# Designing a minibinder for an Aspergillus phosphatidylglycerol/phosphatidylinositol transfer protein

Target, the Aspergillus phosphatidylglycerol/phosphatidylinositol transfer protein: MKVPYFLTFFAATVSSQNVVLGLPAGQNLAPGSSTVVQIQKPMTLTGSQEVTVVIGLSSCVEYKCYPAADTMGTILYIGPYDPEQHEYSQPPYQNITVTIPQAIPKGNAQLNLAHFSLVATSAWPYLETLNQTVLIV

Starting binder: DLDRNEAVFLKFLRLVLKGAGLSPEEQEEIFDEVMAEFFDRLRKASSSSDDDDIDPDTEELEKAFKAAIEFLPERIKERKRR

Computed backbone of the complex, before any changes:
């Protein structure tokens, strides 16, 4: 007799992040170069009002990568976030071009995102942070 | 709830300013400027002249946050040129 399988599939969905961070040109970044940071906003029934995003970059060569919630590192972008629908098969997104600092050490680094928005009809301020490991080449 | 909204906004500002390479004094100056702009926008949207009676709706709150953040990059840049 098998244990009922429906007891095992409530994987807790910890959907604490409202956006998806991506690097369409890849995760190998050269000092002084420009690269595209893609920030997707999957549509939700509750809706939200976008205020701003901040993109930072931290070197991890001399020390471990600190959480994005503790520091953004060098600020590459502070500005509006206005995602738009492009392909019907993908969520709305915005591409933001940033320039990699010339002086950043080669090696492990972390791209950080802070996303400040107003969620639900009551306009509750919401802050979330995300990160993506990168390699400075 | 304006106190809760302020707390989240301050958390965001502290995170950004900590990464910007500013002294604690410069960070506090920018905090003061940003918060003054935020509340100035809320007062101008209200018919009340008393700060304790400000009760913004969602549109007023959104506009106040955006206005306060609009010049944040320039405020940071200005201090770094000193």
């Amino acid at each position: 007799m098998k244990v009922p399988y429906f007891l095992t599939f409530f994987a807790a969905t910890v959907s604490s992040q409202n956006v998806v961070l991506g690097l369409p040109a890849g995760q190998n970044l050269a000092p002084g170069s420009s690269t595209v940071v893609q920030i997707q906003k999957p549509m939700t029934l509750t809706g939200s009002q976008e205020v701003t995003v901040v993109i930072g970059l931290s070197s991890c060569v001399e020390y471990k990568c600190y959480p994005a919630a503790d520091t953004m590192g060098t600020i590459l972008y502070i500005g509006p976030y206005d995602p738009e629908q492009h392909e019907y098969s993908q969520p709305p997104y915005q591409n933001i071009t940033v320039t990699i600092p010339q002086a950043i050490p080669k090696g492990n680094a972390q791209l950080n995102l802070a996303h400040f928005s107003l969620v639900a009809t009551s306009a509750w301020p919401y802050l979330e942070t995300l990160n993506q490991t990168v390699l400075i080449v | 709830d304006l106190d809760r909204n302020e707390a989240v906004f301050l958390k965001f500002l502290r995170l950004v300013l900590k990464g910007a390479g500013l002294s604690p004094e410069e960070q506090e100056e920018i905090f003061d400027e940003v918060m003054a702009e935020f509340f100035d926008r809320l007062r101008k949207a209200s018919s009340s002249s008393d700060d304790d009676d400000i009760d913004p709706d969602t549109e007023e709150l959104e506009k106040a946050f955006k206005a306060a953040i609009e010049f944040l990059p320039e405020r940071i840049k200005e201090r770094k040129r000193r």

Every structure and outcome here is computed, and nothing rests on a binding measurement.

## The strand carrying target Ile75 and Ile78

Problem. Binder Pro73, in helix 3, rests against target Ile78. How does the substitution p.Pro73Gln fare?

Solution. It is predicted to be advantageous, and this candidate becomes the parent, the design to beat. Gln73 still meets Ile78 and hydrogen-bonds to its backbone, probably using the amide that proline lacks. Binder Gly19 also gains a backbone hydrogen bond with target Ile75.

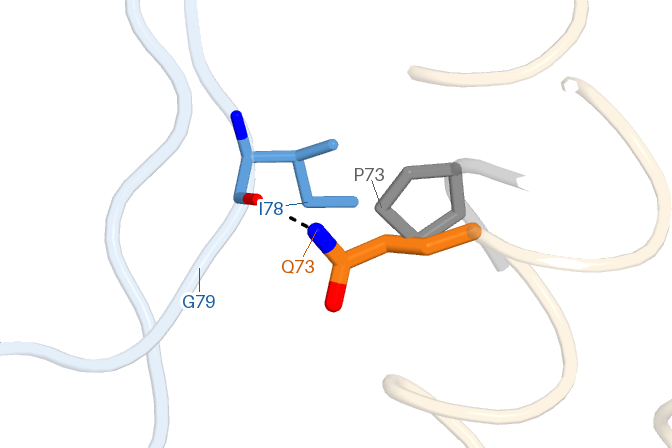
p.Pro73Gln beside target Ile78 and Gly79, with the old side chain gray, the new one orange and target residues blue. Throughout, dashed lines are the polar contacts of just the one model drawn; the text goes by what most predictions agree on, which may be fewer bonds.

Problem. Binder Gly19, in helix 1, makes that bond with target Ile75. What does p.Gly19His do?

Solution. The prediction is that it is damaging. His19 hydrogen-bonds to target Thr71 and the Met72 backbone, but the Ile75 bond disappears, as does binder Gln73's. The ring may prevent a close backbone approach.

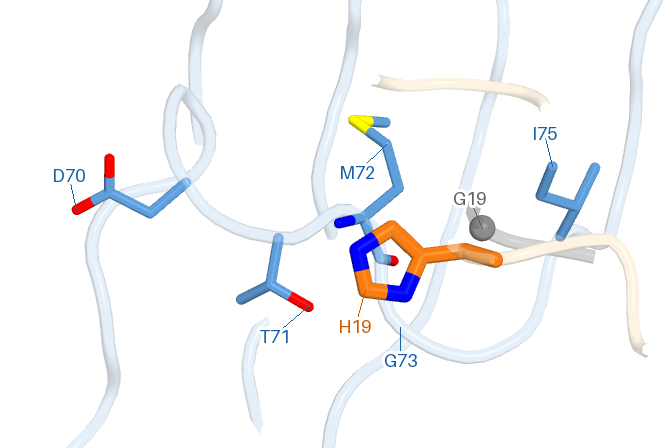
p.Gly19His with target Thr71, Met72 and Ile75.

## Helices 1 and 3 across the target's sheet

Problem. Binder Asn5 (helix 1) touches target Pro125, and binder Lys66 (helix 3) touches target Val51. What about p.Asn5Leu + p.Lys66Phe?

Solution. The pair is predicted to be damaging. Both contacts persist and Phe66 reaches target Pro80, but binder Gly19 loses its bond. Added hydrophobic bulk may shift the helices, though neither substitution can be singled out.

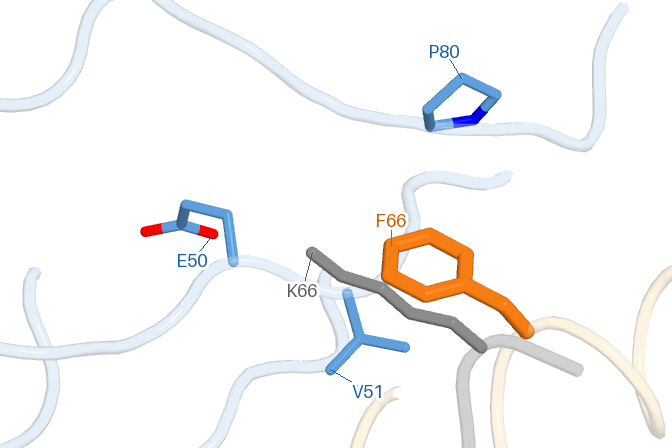
p.Lys66Phe with target Glu50, Val51 and Pro80.

Problem. Binder Phe12, in helix 1, lies against target Thr52, Val54, Phe116 and Leu127. How does p.Phe12Asn compare?

Solution. It is predicted to be severely damaging, and the binder can no longer be placed reliably. A small polar amide presumably cannot fill this largely hydrophobic patch.

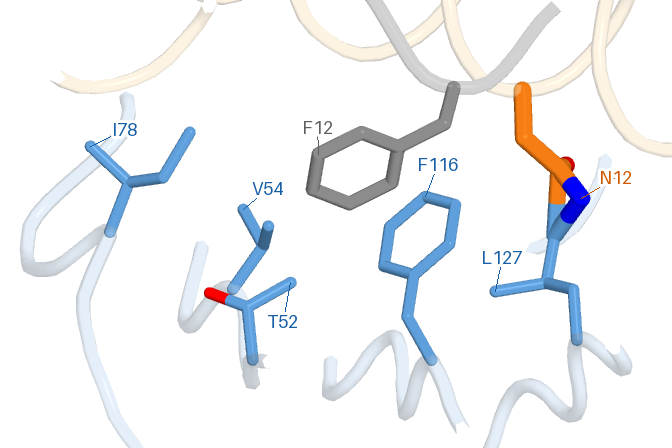
p.Phe12Asn with target Thr52, Val54, Phe116 and Leu127.

Problem. Binder Leu15 (helix 1) contacts target loop residues Thr71 and Met72, while binder Lys66 meets target Val51. What follows from p.Leu15Thr + p.Lys66Glu?

Solution. Together they are predicted to be damaging. Thr15 hydrogen-bonds to the backbone at target Ala69 and Met72, but binder Lys18 and Gly19 lose their bonds. Glu66 only grazes the target and may be repelled by its Glu50. Either substitution could be responsible.

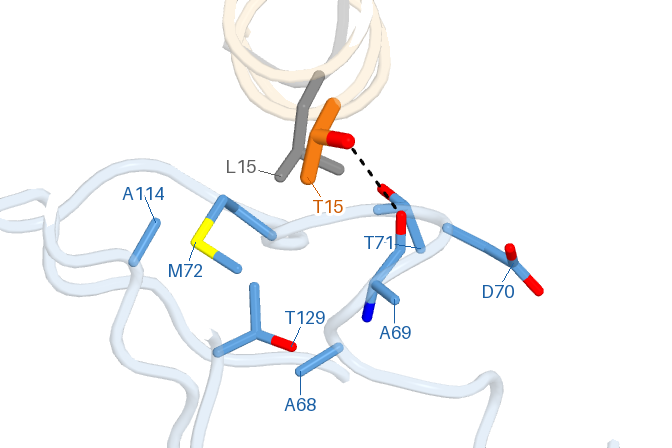
p.Leu15Thr with target Ala69, Thr71 and Met72.

Problem. Binder Asn5 still touches target Pro125. What is the effect of p.Asn5Thr?

Solution. This candidate is predicted to be advantageous and becomes the parent. Thr5 only brushes Pro125, and binder Phe65 gains target Val51 while other packing is lost. The contacts offer no clear explanation.

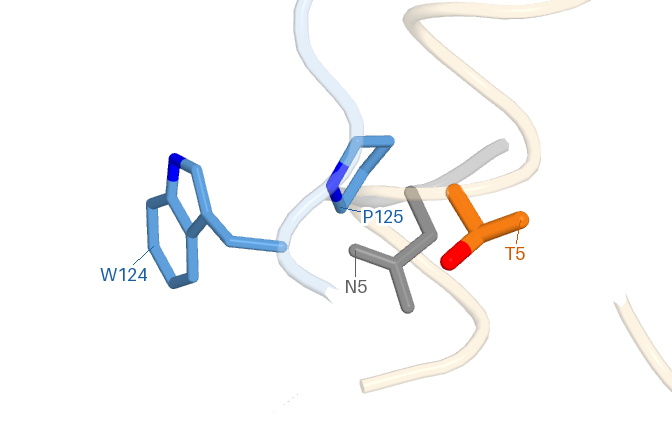
p.Asn5Thr with target Trp124 and Pro125.

Problem. In binder helix 3, Thr58 meets target Ala123 and Ala68 has no lasting target contact. How does p.Thr58Pro + p.Ala68Ser do?

Solution. The combination is predicted to be advantageous, so both substitutions join the parent. Pro58 keeps the Ala123 contact, Ser68 makes none, and binder Phe12 regains target Phe116. Proline may steady the start of the helix, but its contribution is not isolated.

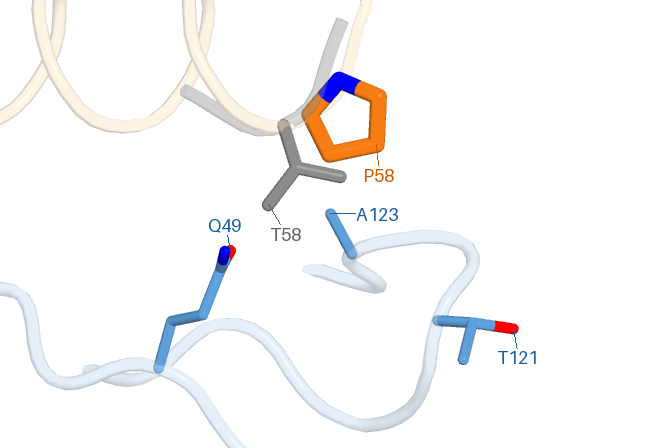
p.Thr58Pro with target Gln49, Thr121 and Ala123.

Problem. Binder Lys80, late in helix 3, has no persistent target contact. Does p.Lys80Arg matter?

Solution. It is predicted to be tolerated, with no gain, so the parent stays. Arg80 keeps the charge and likewise sits away from the interface.

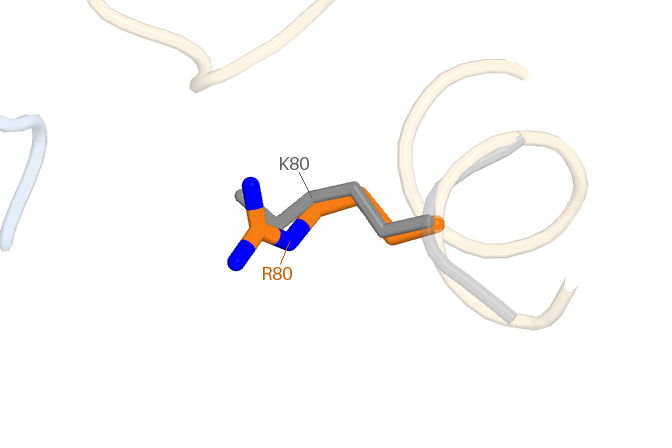
p.Lys80Arg, with no target residue near enough to draw.

Problem. Binder Phe65, in helix 3, packs against target Val51, Phe116 and Leu118. What happens with p.Phe65Arg?

Solution. A heavily damaging effect is predicted. Arg65 scarcely reaches Phe116 and Leu118, and binder Arg4 and Gly19 lose hydrogen bonds. A flexible, charged side chain probably suits this nonpolar surface poorly.

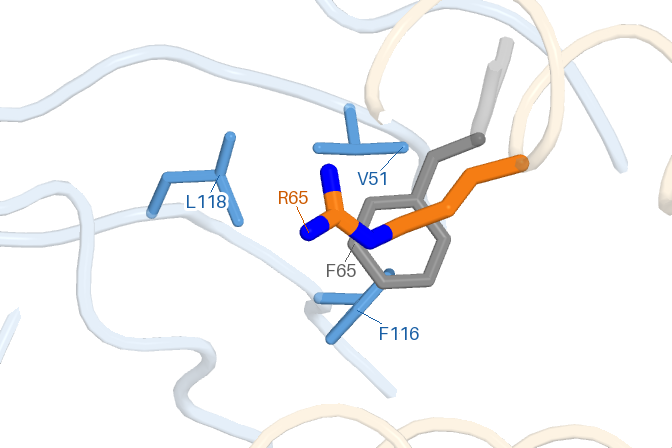
p.Phe65Arg with target Val51, Phe116 and Leu118.

## The target's Asp70 loop and the neighbouring strands

Problem. Binder Leu15 lies on target Thr71 and Met72. How does its isomer fare in p.Leu15Ile?

Solution. The swap is predicted to be tolerated, though it is not kept. Ile15 packs against target Asp70 and Met72 and forms a backbone hydrogen bond with Met72, perhaps offsetting the bonds lost by binder Lys18 and Gly19.

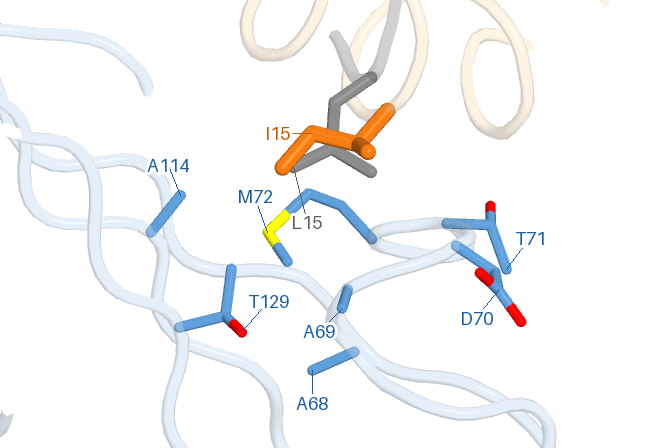
p.Leu15Ile with target Asp70, Thr71 and Met72.

Problem. Binder Lys18, in helix 1, hydrogen-bonds to the backbone of target Asp70. What does p.Lys18Arg change?

Solution. The predicted effect is neutral, and the parent stands. Arg18 makes the same bond, suggesting that either long, positive donor serves.

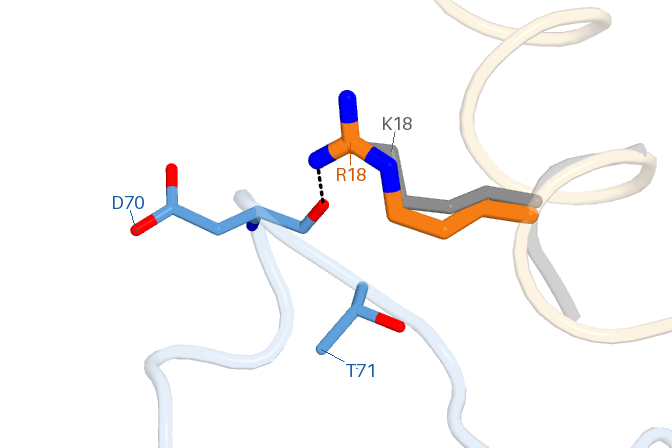
p.Lys18Arg with target Asp70 and Thr71.

Problem. Binder Arg4 (helix 1) packs against target Trp124 and hydrogen-bonds to the Pro125 backbone; binder Phe65 covers target Val51, Phe116 and Leu118. What of p.Arg4Glu + p.Phe65Arg?

Solution. This candidate is predicted to be severely damaging. Glu4 loses touch with the target, while Arg65 packs against it and bonds to the Ala123 backbone. Since p.Phe65Arg alone is so costly, the share of Glu4 is unknown.

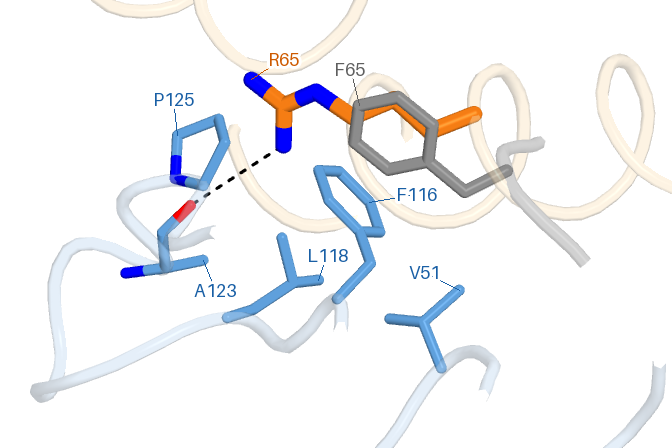
p.Phe65Arg with target Phe116, Leu118, Ala123 and Pro125.

Problem. Binder Glu62, in helix 3, touches target Gln49 and Leu118. How does p.Glu62Ser compare?

Solution. It is predicted to be tolerated but does not displace the parent. Ser62 hardly reaches either residue, so these contacts probably contribute little.

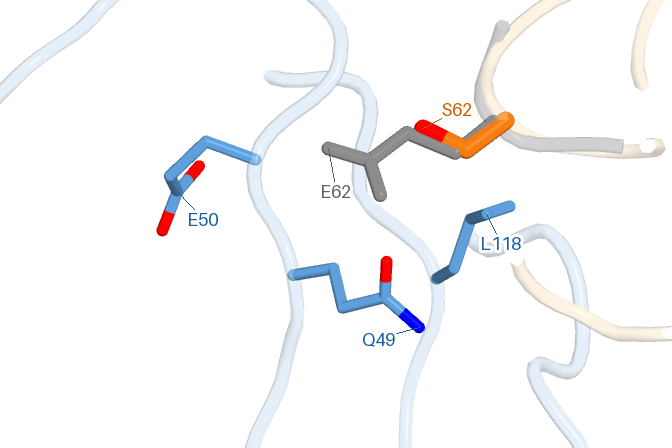
p.Glu62Ser with target Gln49, Glu50 and Leu118.

Problem. Binder Leu15 meets target Thr71 and Met72. What is the result of p.Leu15Phe?

Solution. The substitution is predicted to be damaging. Phe15 spreads across the loop to target Leu127 and Thr129, but binder Thr5, Phe9 and Val16 lose packing. The ring may lever helix 1 off the sheet.

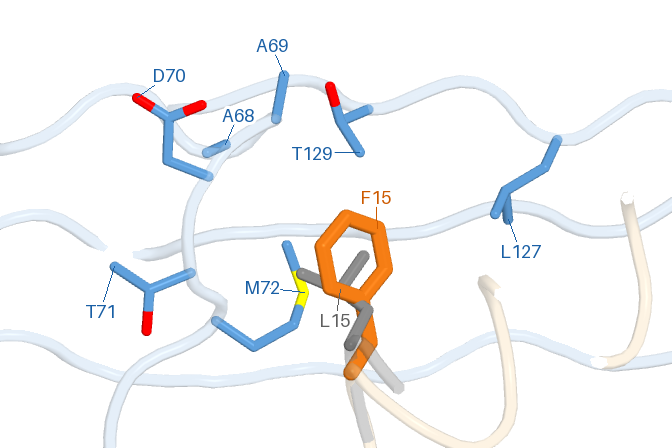
p.Leu15Phe with target Ala69, Asp70, Met72, Leu127 and Thr129.

Problem. Binder Phe12 and Phe65 both touch target Phe116, from opposite helices. How does p.Phe12Leu + p.Phe65Arg fare?

Solution. The pair is predicted to be strongly damaging. Leu12 keeps the partners Phe12 had, whereas Arg65 makes only glancing contact. The arginine could account for the result, leaving leucine's merit open.

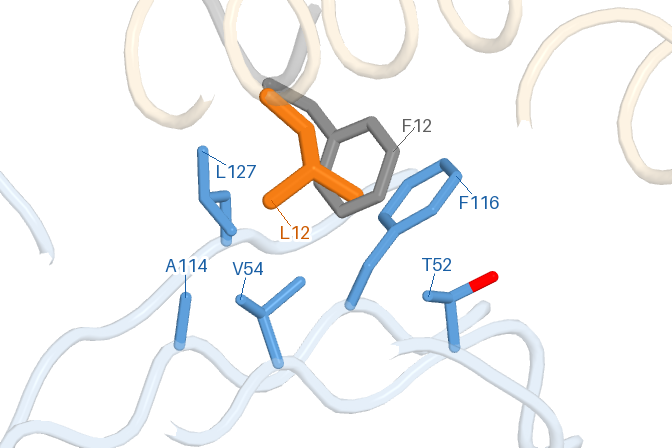
p.Phe12Leu with target Thr52, Val54, Phe116 and Leu127.

Problem. Binder Val16, in helix 1, sits against target Val54. What does p.Val16Ile do?

Solution. It is predicted to be damaging. Ile16 still meets Val54, but binder Arg4 loses its hydrogen bond and Leu15 and Phe65 lose packing. Even one extra carbon may crowd this spot.

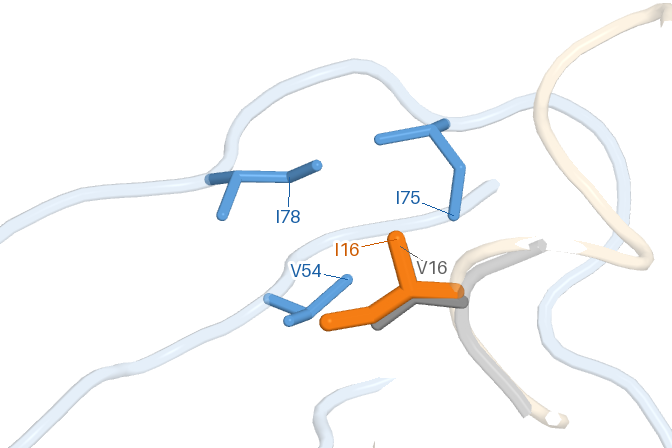
p.Val16Ile with target Val54, Ile75 and Ile78.

Problem. Binder Leu15 contacts the target loop, and binder Phe65 the sheet around target Phe116. What about p.Leu15Ile + p.Phe65Arg?

Solution. The prediction is a severely damaging change. Ile15 again bonds to the target Met72 backbone, while Arg65 retains only Phe116. Isoleucine alone is tolerated, which points to the arginine.

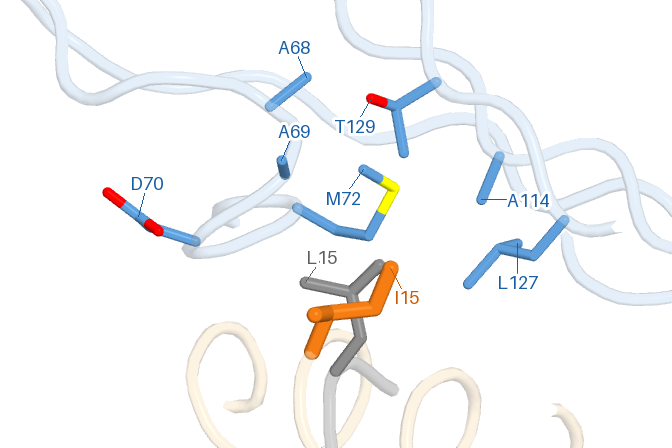
p.Leu15Ile with target Asp70 and Met72.

## Helix 3 beside target Glu50 and Ala123

Problem. Binder Pro58 touches target Ala123, and in the current parent Lys66 hydrogen-bonds to the backbone of target Glu50. How does p.Pro58Thr + p.Lys66Asn perform?

Solution. It is predicted to be highly damaging. Thr58 keeps Ala123, but Asn66, probably too short for the Glu50 bond, merely skims target Val51. The two effects cannot be separated.

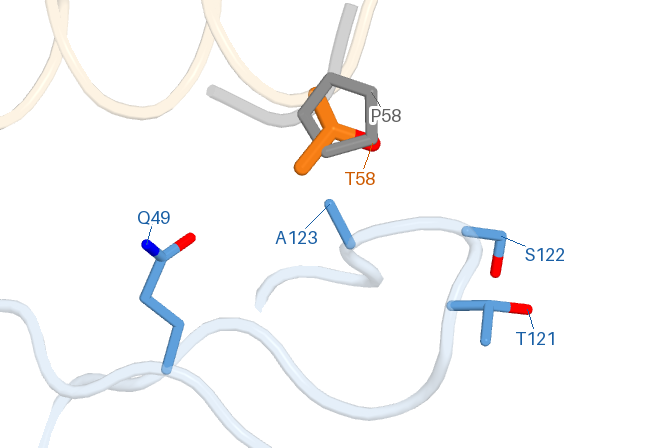
p.Pro58Thr with target Gln49, Thr121 and Ala123.

Problem. Binder Lys66 donates that bond to target Glu50. What follows from p.Lys66Met alone?

Solution. A strongly damaging outcome is predicted. Met66 packs against target Val51, but the bond is gone and binder Phe12 loses target Phe116. Methionine has similar reach, so lysine's charged amino group is probably what matters.

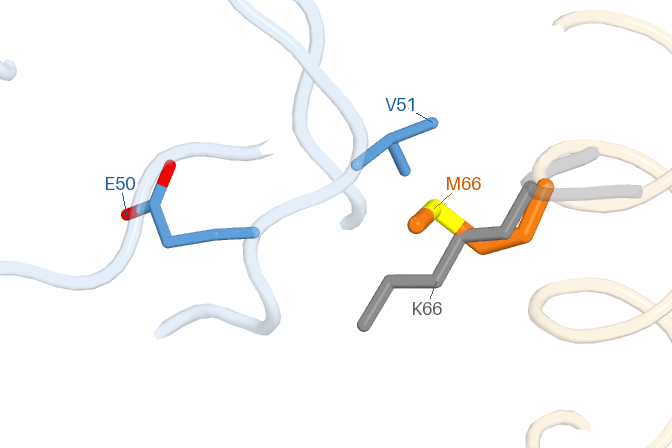
p.Lys66Met with target Glu50 and Val51.

## What the target asks of a binder

The best design carries p.Asn5Thr + p.Thr58Pro + p.Ala68Ser + p.Pro73Gln. It is predicted to be far better than the start, with a confidently modelled interface.

Its sequence: DLDRTEAVFLKFLRLVLKGAGLSPEEQEEIFDEVMAEFFDRLRKASSSSDDDDIDPDPEELEKAFKASIEFLQERIKERKRR

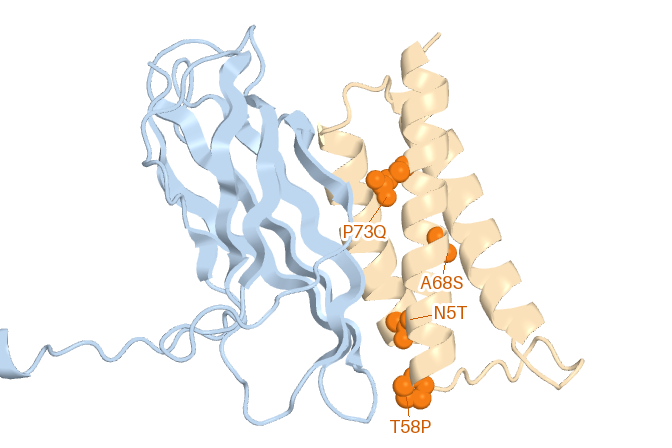
The final complex, target pale blue and binder pale orange, with side chains that differ from the start as orange spheres.

The predictions favor a hydrophobic centre, with binder Phe12 and Phe65 covering target Val51, Thr52, Val54, Phe116, Leu118 and Leu127. Beside it, they favor a close fit: leucine or isoleucine at binder position 15, valine at 16 and glycine at 19.

Around the edge, they favor donors that reach the target's backbone: binder Lys66 for target Glu50, lysine or arginine at 18 for target Asp70, and glutamine at 73 for target Ile78. Binder Thr5 and the Pro58 and Ser68 pair help for less clear reasons, while positions 62 and 80 accept the changes tried.

The predictions argue against polar or charged replacements for the central phenylalanines, extra bulk at binder positions 15, 16 and 19, and giving up Lys66.